# Tuning a minibinder against a DUF1850 domain-containing protein

The binder in this post covers a patch of beta strands and adjoining loops on its target, a DUF1850 domain-containing protein from Oceanospirillales. The surface offers backbone groups for hydrogen bonding, along with a mix of hydrophobic and charged side chains.

Target sequence: MLRNLLLLVCLSAPQVAANDYWLVINPDASALQKRIALHEGDGWCLHWQHSVAGFTVKDCFRIDAGRLLLESSHQPDFAAGLGHIEGRGVQVSDGRGGYWIRDINSPLPHNSMRLRVGSKEVNHRLVFDDLNKISLSEPFANQGIELYLQPRTEN

Starting binder, 94 residues: DEIITVPDESIRGKIIEVSMTKSGFKKMAKDWLKRFGGGDDESQPGYENLTDEQKKKFKSLLKEFRELVKNKAADEEILLIMAKIVDFMDKYMR

This is the structural model for those sequences.
């Protein structure tokens, strides 16, 4: 009786190519598009300055299983209004009248988001895990953009 | 409409690409020749904010752009220099 043959998990399969992606910056009003090479598990934050208080606001994202997730969000003032997403993430005080929503991990529809880019004073910028920054407000102030994830099949 | 793609080398160790349609590129190149073709580099907004070394770099980039256009270089070569100039201006000249 060969009952135990089904218990062997053979992991001798060939190496699966690393899942690679482009984060695409697609502006509405410019012909010039940028894309940044990222890998599965990479993350970045969108930072900007609150127009009234000057605090830095942050929304942080991650690539997880080919999906663009909103991972966490920081609201520097209660009036920002993101803090009432019950059942999503863990609210933690920032000690200064604001709060974080951590561990949100909500996938974005169609692996994309739209952003109305603020002025140079608002200073929307992407901040990557390696702390490199790409400004959005410098080239795209006061216009709409789409940010989306695209598979990168060749390099 | 064909897509032109070139590397963006503004951040060492990060792979960034810039792309445009051929038609978008041709329109932008015409506008840039109008803006930068006269050799009045020092009148560009934000030029006064540059260090002496940065002024030298900026003039060198614009000279390369003008020479590539004059010599009818491949669209990709012109887009590559244009991307370098955009990155320079975004970083230092606002």
């Amino acid at each position: 009786m060969l009952r135990n043959l089904l218990l062997l998990v053979c992991l001798s399969a060939p190496q699966v190519a690393a899942n690679d992606y482009w984060l695409v910056i697609n502006p509405d009003a410019s012909a010039l598009q940028k894309r940044i090479a990222l890998h599965e598990g990479d993350g970045w934050c969108l930072h900007w300055q609150h127009s009234v208080a000057g605090f830095t606001v942050k929304d942080c994202f991650r690539i997880d299983a080919g999906r663009l997730l909103l991972e966490s969000s920081h609201q520097p003032d209660f009036a920002a209004g993101l803090g009432h997403i019950e059942g999503r993430g863990v609210q933690v005080s920032d000690g200064r009248g604001g709060y974080w929503i951590r561990d949100i991990n909500s996938p974005l529809p169609h692996n994309s988001m739209r952003l109305r880019v603020g002025s140079k004073e608002v200073n929307h910028r992407l901040v990557f895990d390696d702390l490199n920054k790409i400004s959005l407000s410098e080239p795209f102030a006061n216009q709409g953009i789409e940010l989306y994830l695209q598979p990168r099949t060749e390099n | 409409d064909e897509i032109i793609t070139v590397p963006d080398e503004s951040i060492r160790g990060k792979i960034i690409e810039v792309s445009m349609t051929k038609s978008g590129f041709k329109k932008m190149a015409k506008d840039w020749l109008k803006r930068f073709g006269g050799g009045d580099d020092e009148s560009q907004p934000g030029y006064e904010n540059l260090t002496d070394e940065q002024k030298k770099k900026f003039k060198s980039l614009l000279k390369e752009f003008r020479e590539l256009v004059k010599n009818k270089a491949a669209d990709e070569e012109i887009l590559l220099i244009m991307a370098k100039i955009v990155d320079f201006m975004d970083k230092y000249m606002r």

At the start, binder strand 2 and the loop before it lie alongside a target strand, with the backbones of I15, E17 and S19 hydrogen bonded to those of target A37, R35 and Q33. Binder helices 1 and 3 also reach the surface.

Each step makes substitutions in the best design so far and is compared with it. Every structure here is modelled, and every gain, loss or tie is calculated rather than measured.

## 1. What does E17->Y + R94->Y do?

Predicted binding is far weaker. Binder E17, in strand 2, has a salt bridge with target R35 and rests against target W22, while the binder's last residue, R94, has a backbone hydrogen bond to target K120. The tyrosines remove both side-chain charges, and the variant cannot be placed reliably. The lost salt bridge is a plausible cause, though either substitution could be responsible.

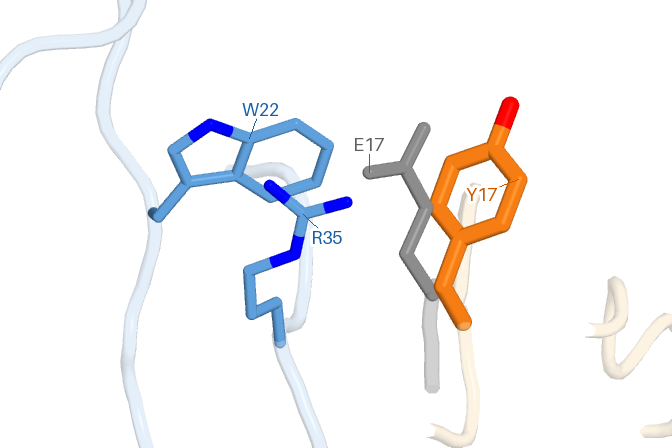
Binder E17->Y near target W22 and R35, with the old side chain gray, the new one orange and target residues blue. In every panel, a dashed line is a polar contact in that particular model; the description keeps to bonds found in a majority of the models.

## 2. How does M20->I + F25->L fare?

It ranks far higher and becomes the best design so far. At binder position 20, in strand 2, isoleucine lies against target A31 and L32 just as methionine does. Position 25, in helix 1, has no consistent target contact with either side chain.

The contacts therefore do not explain the gain. Beta-branched isoleucine may suit the strand, or leucine may fit the binder's own fold better. Both are carried forward.

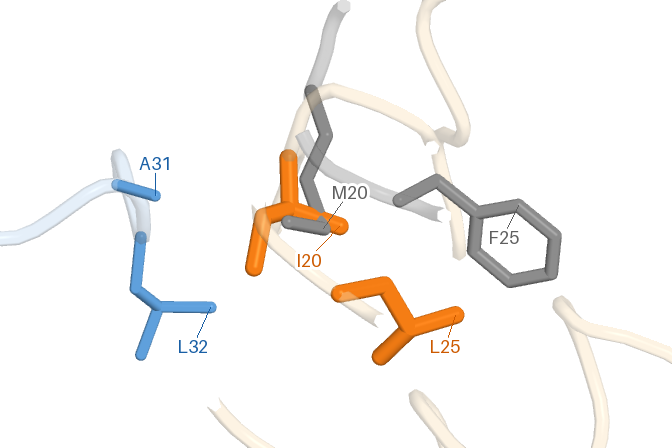
Binder M20->I + F25->L, with target A31 and L32.

## 3. What about E17->I + S19->Y?

The calculation strongly disfavors this pair and finds no dependable binding position. Binder E17 and S19 pair through their backbones with target R35 and Q33. Isoleucine and tyrosine could make the same bonds in principle, so the trouble may be the missing charge opposite target R35, the extra bulk at position 19, or both.

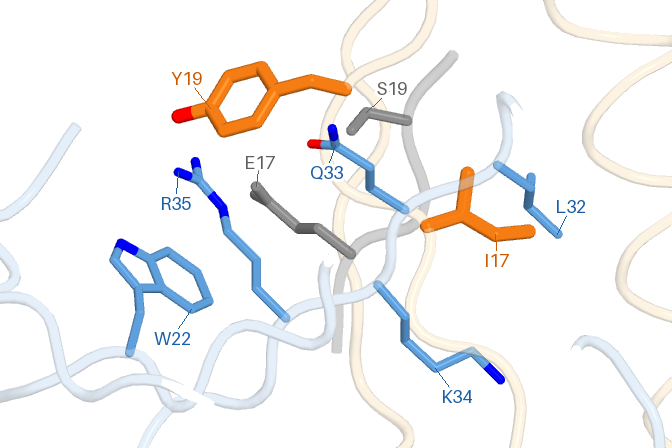
Binder E17->I + S19->Y, overlaid on the earlier pose, with target W22, Q33 and R35.

## 4. What happens with I20->W + G24->A?

Predicted affinity is much lower. Binder I20 sits against target A31 and L32, and G24, in helix 1, just grazes that same alanine. Both substitutions add volume near one small target residue. Crowding is a reasonable guess, but the new complex is too uncertain to confirm it.

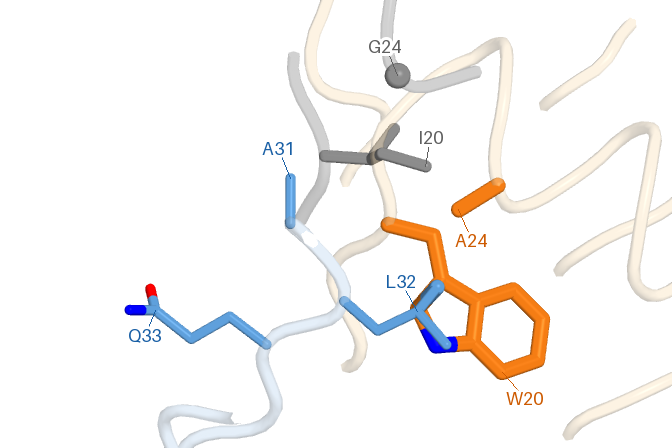
Binder I20->W + G24->A beside target A31, L32 and Q33.

## 5. Where does D8->G + M28->V rank?

Far lower, with no trustworthy placement on the target. Before the change, binder D8 in strand 1 forms a salt bridge with target K34, and binder M28 in helix 1 leans on target L32. Glycine gives up the charge and may loosen the strand, while valine may be too short to reach the leucine.

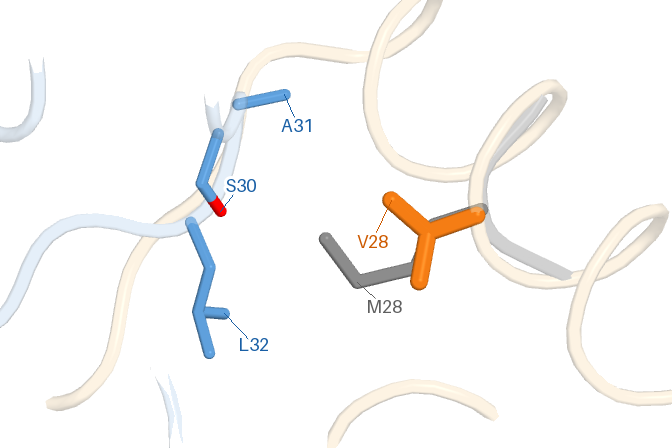
Binder M28->V, overlaid on the earlier pose, with target S30, A31 and L32.

## 6. What comes of F88->L + K91->Q?

Predicted binding is stronger, and this becomes the best design so far. Neither original residue, both in helix 3, holds a lasting contact with the target, and L88 does not either. Binder Q91, however, settles against target N132 and K133 and hydrogen bonds to the K133 backbone. A neutral amide plausibly suits a spot beside a lysine better than another positive charge does, although L88 may contribute too.

Elsewhere, the binder's own R35 gains a salt bridge with target E138, and binder D90 meets target I134. A few contacts go, including the salt bridge from binder D8 to target K34.

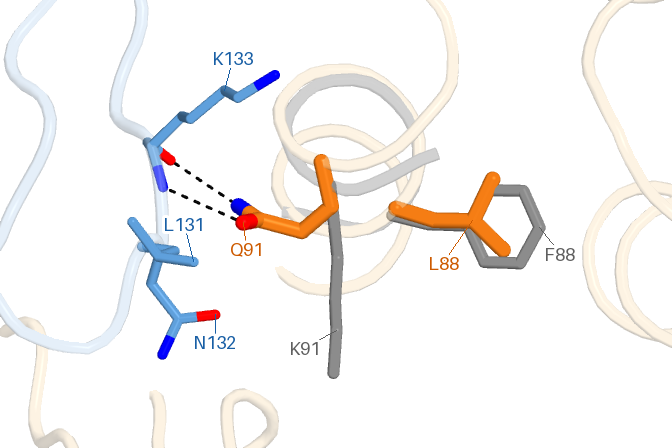
Binder F88->L + K91->Q near target L131, N132 and K133, with the old binder overlaid on the new pose.

## 7. How does E17->A + R94->Y compare?

It is predicted to destabilize the complex greatly, and no clear binding arrangement emerges. In the best design so far, binder E17 forms a salt bridge with target R35, and binder R94 forms one with target E138. Neither replacement can keep its ion pair, and alanine also offers target W22 less to pack against. Any of these losses could matter.

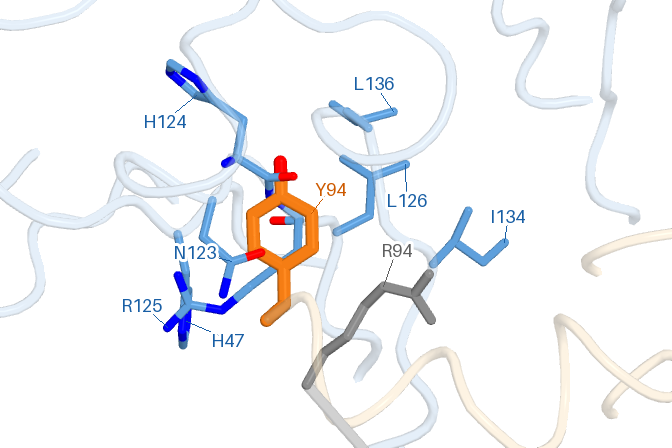
Binder R94->Y, overlaid on the earlier pose, with target residues including H47, R125 and I134.

## 8. What is the effect of V18->L + S19->D?

The variant ranks much lower. In binder strand 2, V18 only brushes target L32, Q33 and K34, while S19 pairs with the target Q33 backbone. Leucine favors strands less than valine does, and aspartate is a poor strand former, so the pairing may suffer. With no reliable model of the variant complex, that remains an inference.

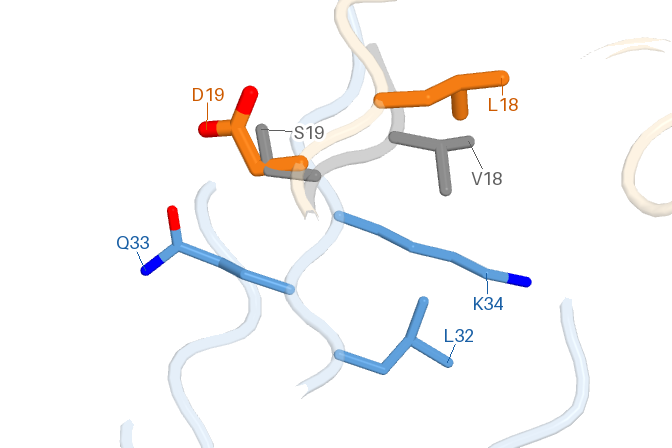
Binder V18->L + S19->D, overlaid on the earlier pose, with target L32, Q33 and K34.

## 9. What does V18->H + Q91->L change?

Predicted affinity is far lower. Binder H18 makes fuller contact with target K34 than valine does, but binder I16 loses its contact with that lysine. Binder L91 no longer engages target N132 or K133. Leucine cannot supply glutamine's side-chain hydrogen bond, which may account for part of the drop.

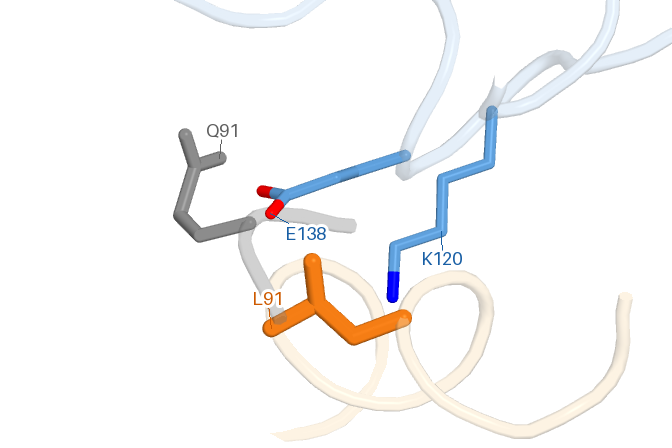
Binder Q91->L with target K120 and E138, the old binder overlaid on the new pose.

## 10. How does I15->W + S19->F turn out?

It is heavily disfavored by the calculation, and the binder's position becomes uncertain. Binder I15, in the loop, and S19 bracket the strand pairing, with backbone bonds to target A37 and Q33. Large aromatic rings may be hard to accommodate there. Every variant at position 19 ranks far lower, but each carries a second substitution.

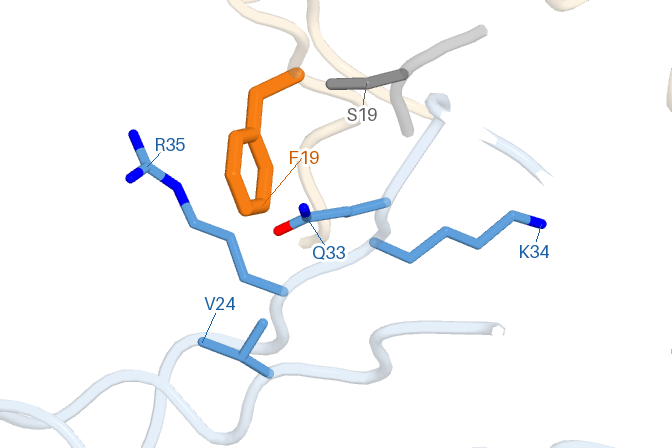
Binder S19->F among target V24, Q33, K34 and R35.

## 11. What follows from K14->L + I20->M?

Predicted binding is about the same, so the best design so far stays. In the binder loop, L14 keeps lysine's contacts with target F128 and N132 but loses target I36 and the salt bridge to target D130. Binder M20 covers target A31 and L32 as isoleucine does. Binder R12 gains a backbone hydrogen bond to target N132, while binder R35 parts from target E138.

The tie suggests that the D130 salt bridge is dispensable, and it cautions against crediting step 2 to isoleucine alone. The two substitutions could also be offsetting each other.

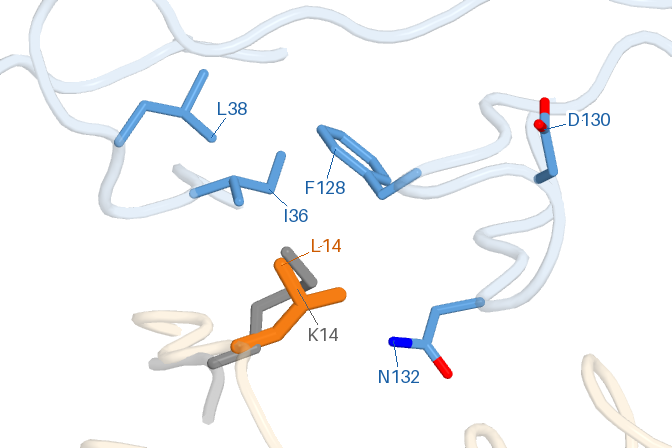
Binder K14->L with target I36, F128, D130 and N132.

## 12. What happens with M28->E + D90->Y?

The pair is predicted to destabilize the complex sharply, and the binder shifts. Binder E28 trades methionine's packing against target L32 for hydrogen bonds to target S30 and the A31 backbone. In helix 3, Y90 touches target K34, I134, P139 and F140 but lacks aspartate's hydrogen bond to the target S135 backbone. The new contacts may not repay the cost of losing that bond or of putting a charge near a leucine.

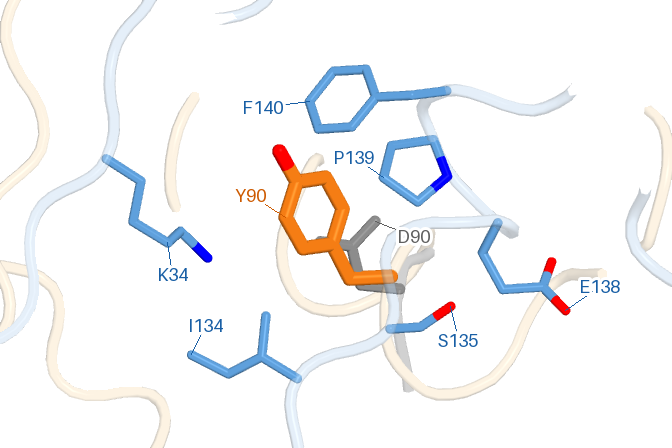
Binder D90->Y with target K34, I134, S135, P139 and F140, the old binder overlaid on the new pose.

## 13. How does E17->Y + V86->Q fare?

Predicted binding is much weaker. Binder Y17 keeps the contact with target W22 and the backbone bond to target R35, but has no salt bridge. In helix 3, Q86 lies against target L32, whereas valine only skims target K34. The binder moves, and its I15 loses the backbone bond to target A37. As in steps 1, 3 and 7, the result fits a need for negative charge at position 17, though no step tests that alone.

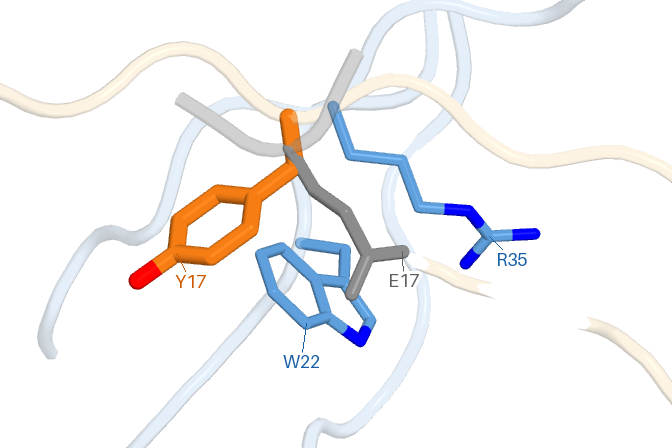
Binder E17->Y beside target W22 and R35.

## 14. Where does R12->H + T21->V rank?

About level, and neither substitution is kept. Binder loop position 12 makes only glancing contact with target D130 and N132 as either arginine or histidine. In strand 2, T21 rests on target A31, while V21 forms a backbone hydrogen bond with it. A peripheral site and a swap between similarly shaped side chains may explain the tie.

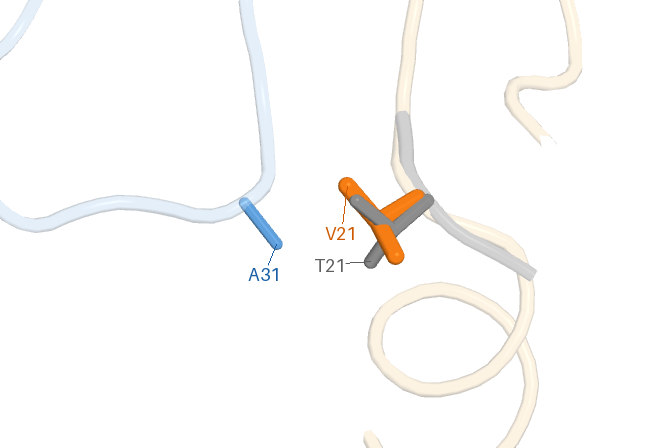
Binder T21->V next to target A31.

## 15. What does K14->L + Q91->N do?

Predicted affinity is lower. Binder L14 again gives up the salt bridge with target D130, here nestling among target I36, F128, N132 and I134. Binder N91 makes no stable target contact. Since K14->L is part of a tie in step 11, suspicion falls on asparagine, which is one carbon shorter than glutamine and may not reach the target K133 backbone.

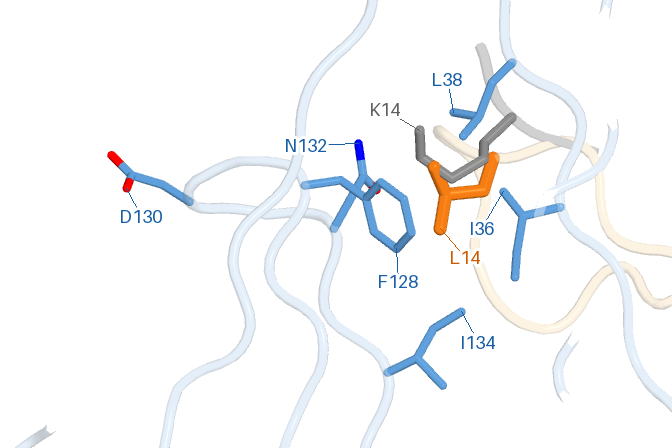
Binder K14->L with target I36, F128, D130, N132 and I134.

## What this target wants from a binder

The best design overall comes from step 6. It carries M20->I + F25->L + F88->L + K91->Q, ranks far higher than the start and has a confidently predicted interface.

Final sequence: DEIITVPDESIRGKIIEVSITKSGLKKMAKDWLKRFGGGDDESQPGYENLTDEQKKKFKSLLKEFRELVKNKAADEEILLIMAKIVDLMDQYMR

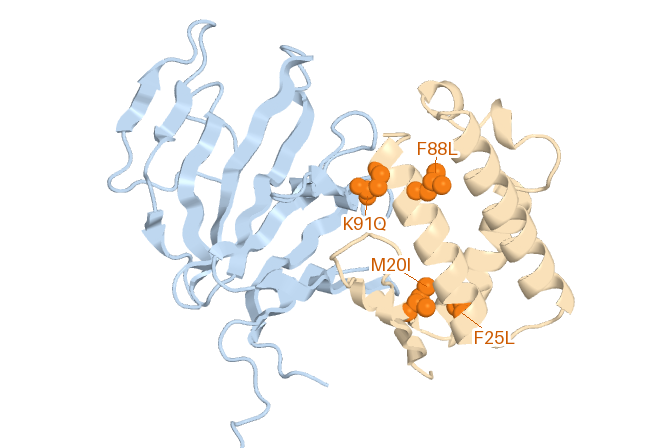
The whole final complex, with the target pale blue, the binder pale orange and side chains that differ from the start as orange spheres.

Because the substitutions come in pairs, preferences at single positions are inferences. Above all, the predictions favor strand pairing from binder positions 15, 17 and 19 to target A37, R35 and Q33, with glutamate at 17 to meet the arginine and a small serine at 19. They favor medium-sized hydrophobic residues against target A31 and L32: isoleucine or methionine at binder 20, and methionine at 28. Binder I16 adds packing on target K34 and I134, and either lysine or leucine at binder 14 can cover target F128.

Toward the binder's end, the favored residues are polar. D90 and Q91 bond to the backbones of target S135 and K133, and R94 pairs with target E138. Leucines at binder 25 and 88 accompany the gains without steadily touching the target.

The predictions disfavor variants that remove the charge at 17, put large aromatics at 15, 19, 20 or 90, replace V18 or M28, or lose glutamine's reach and hydrogen bond at 91.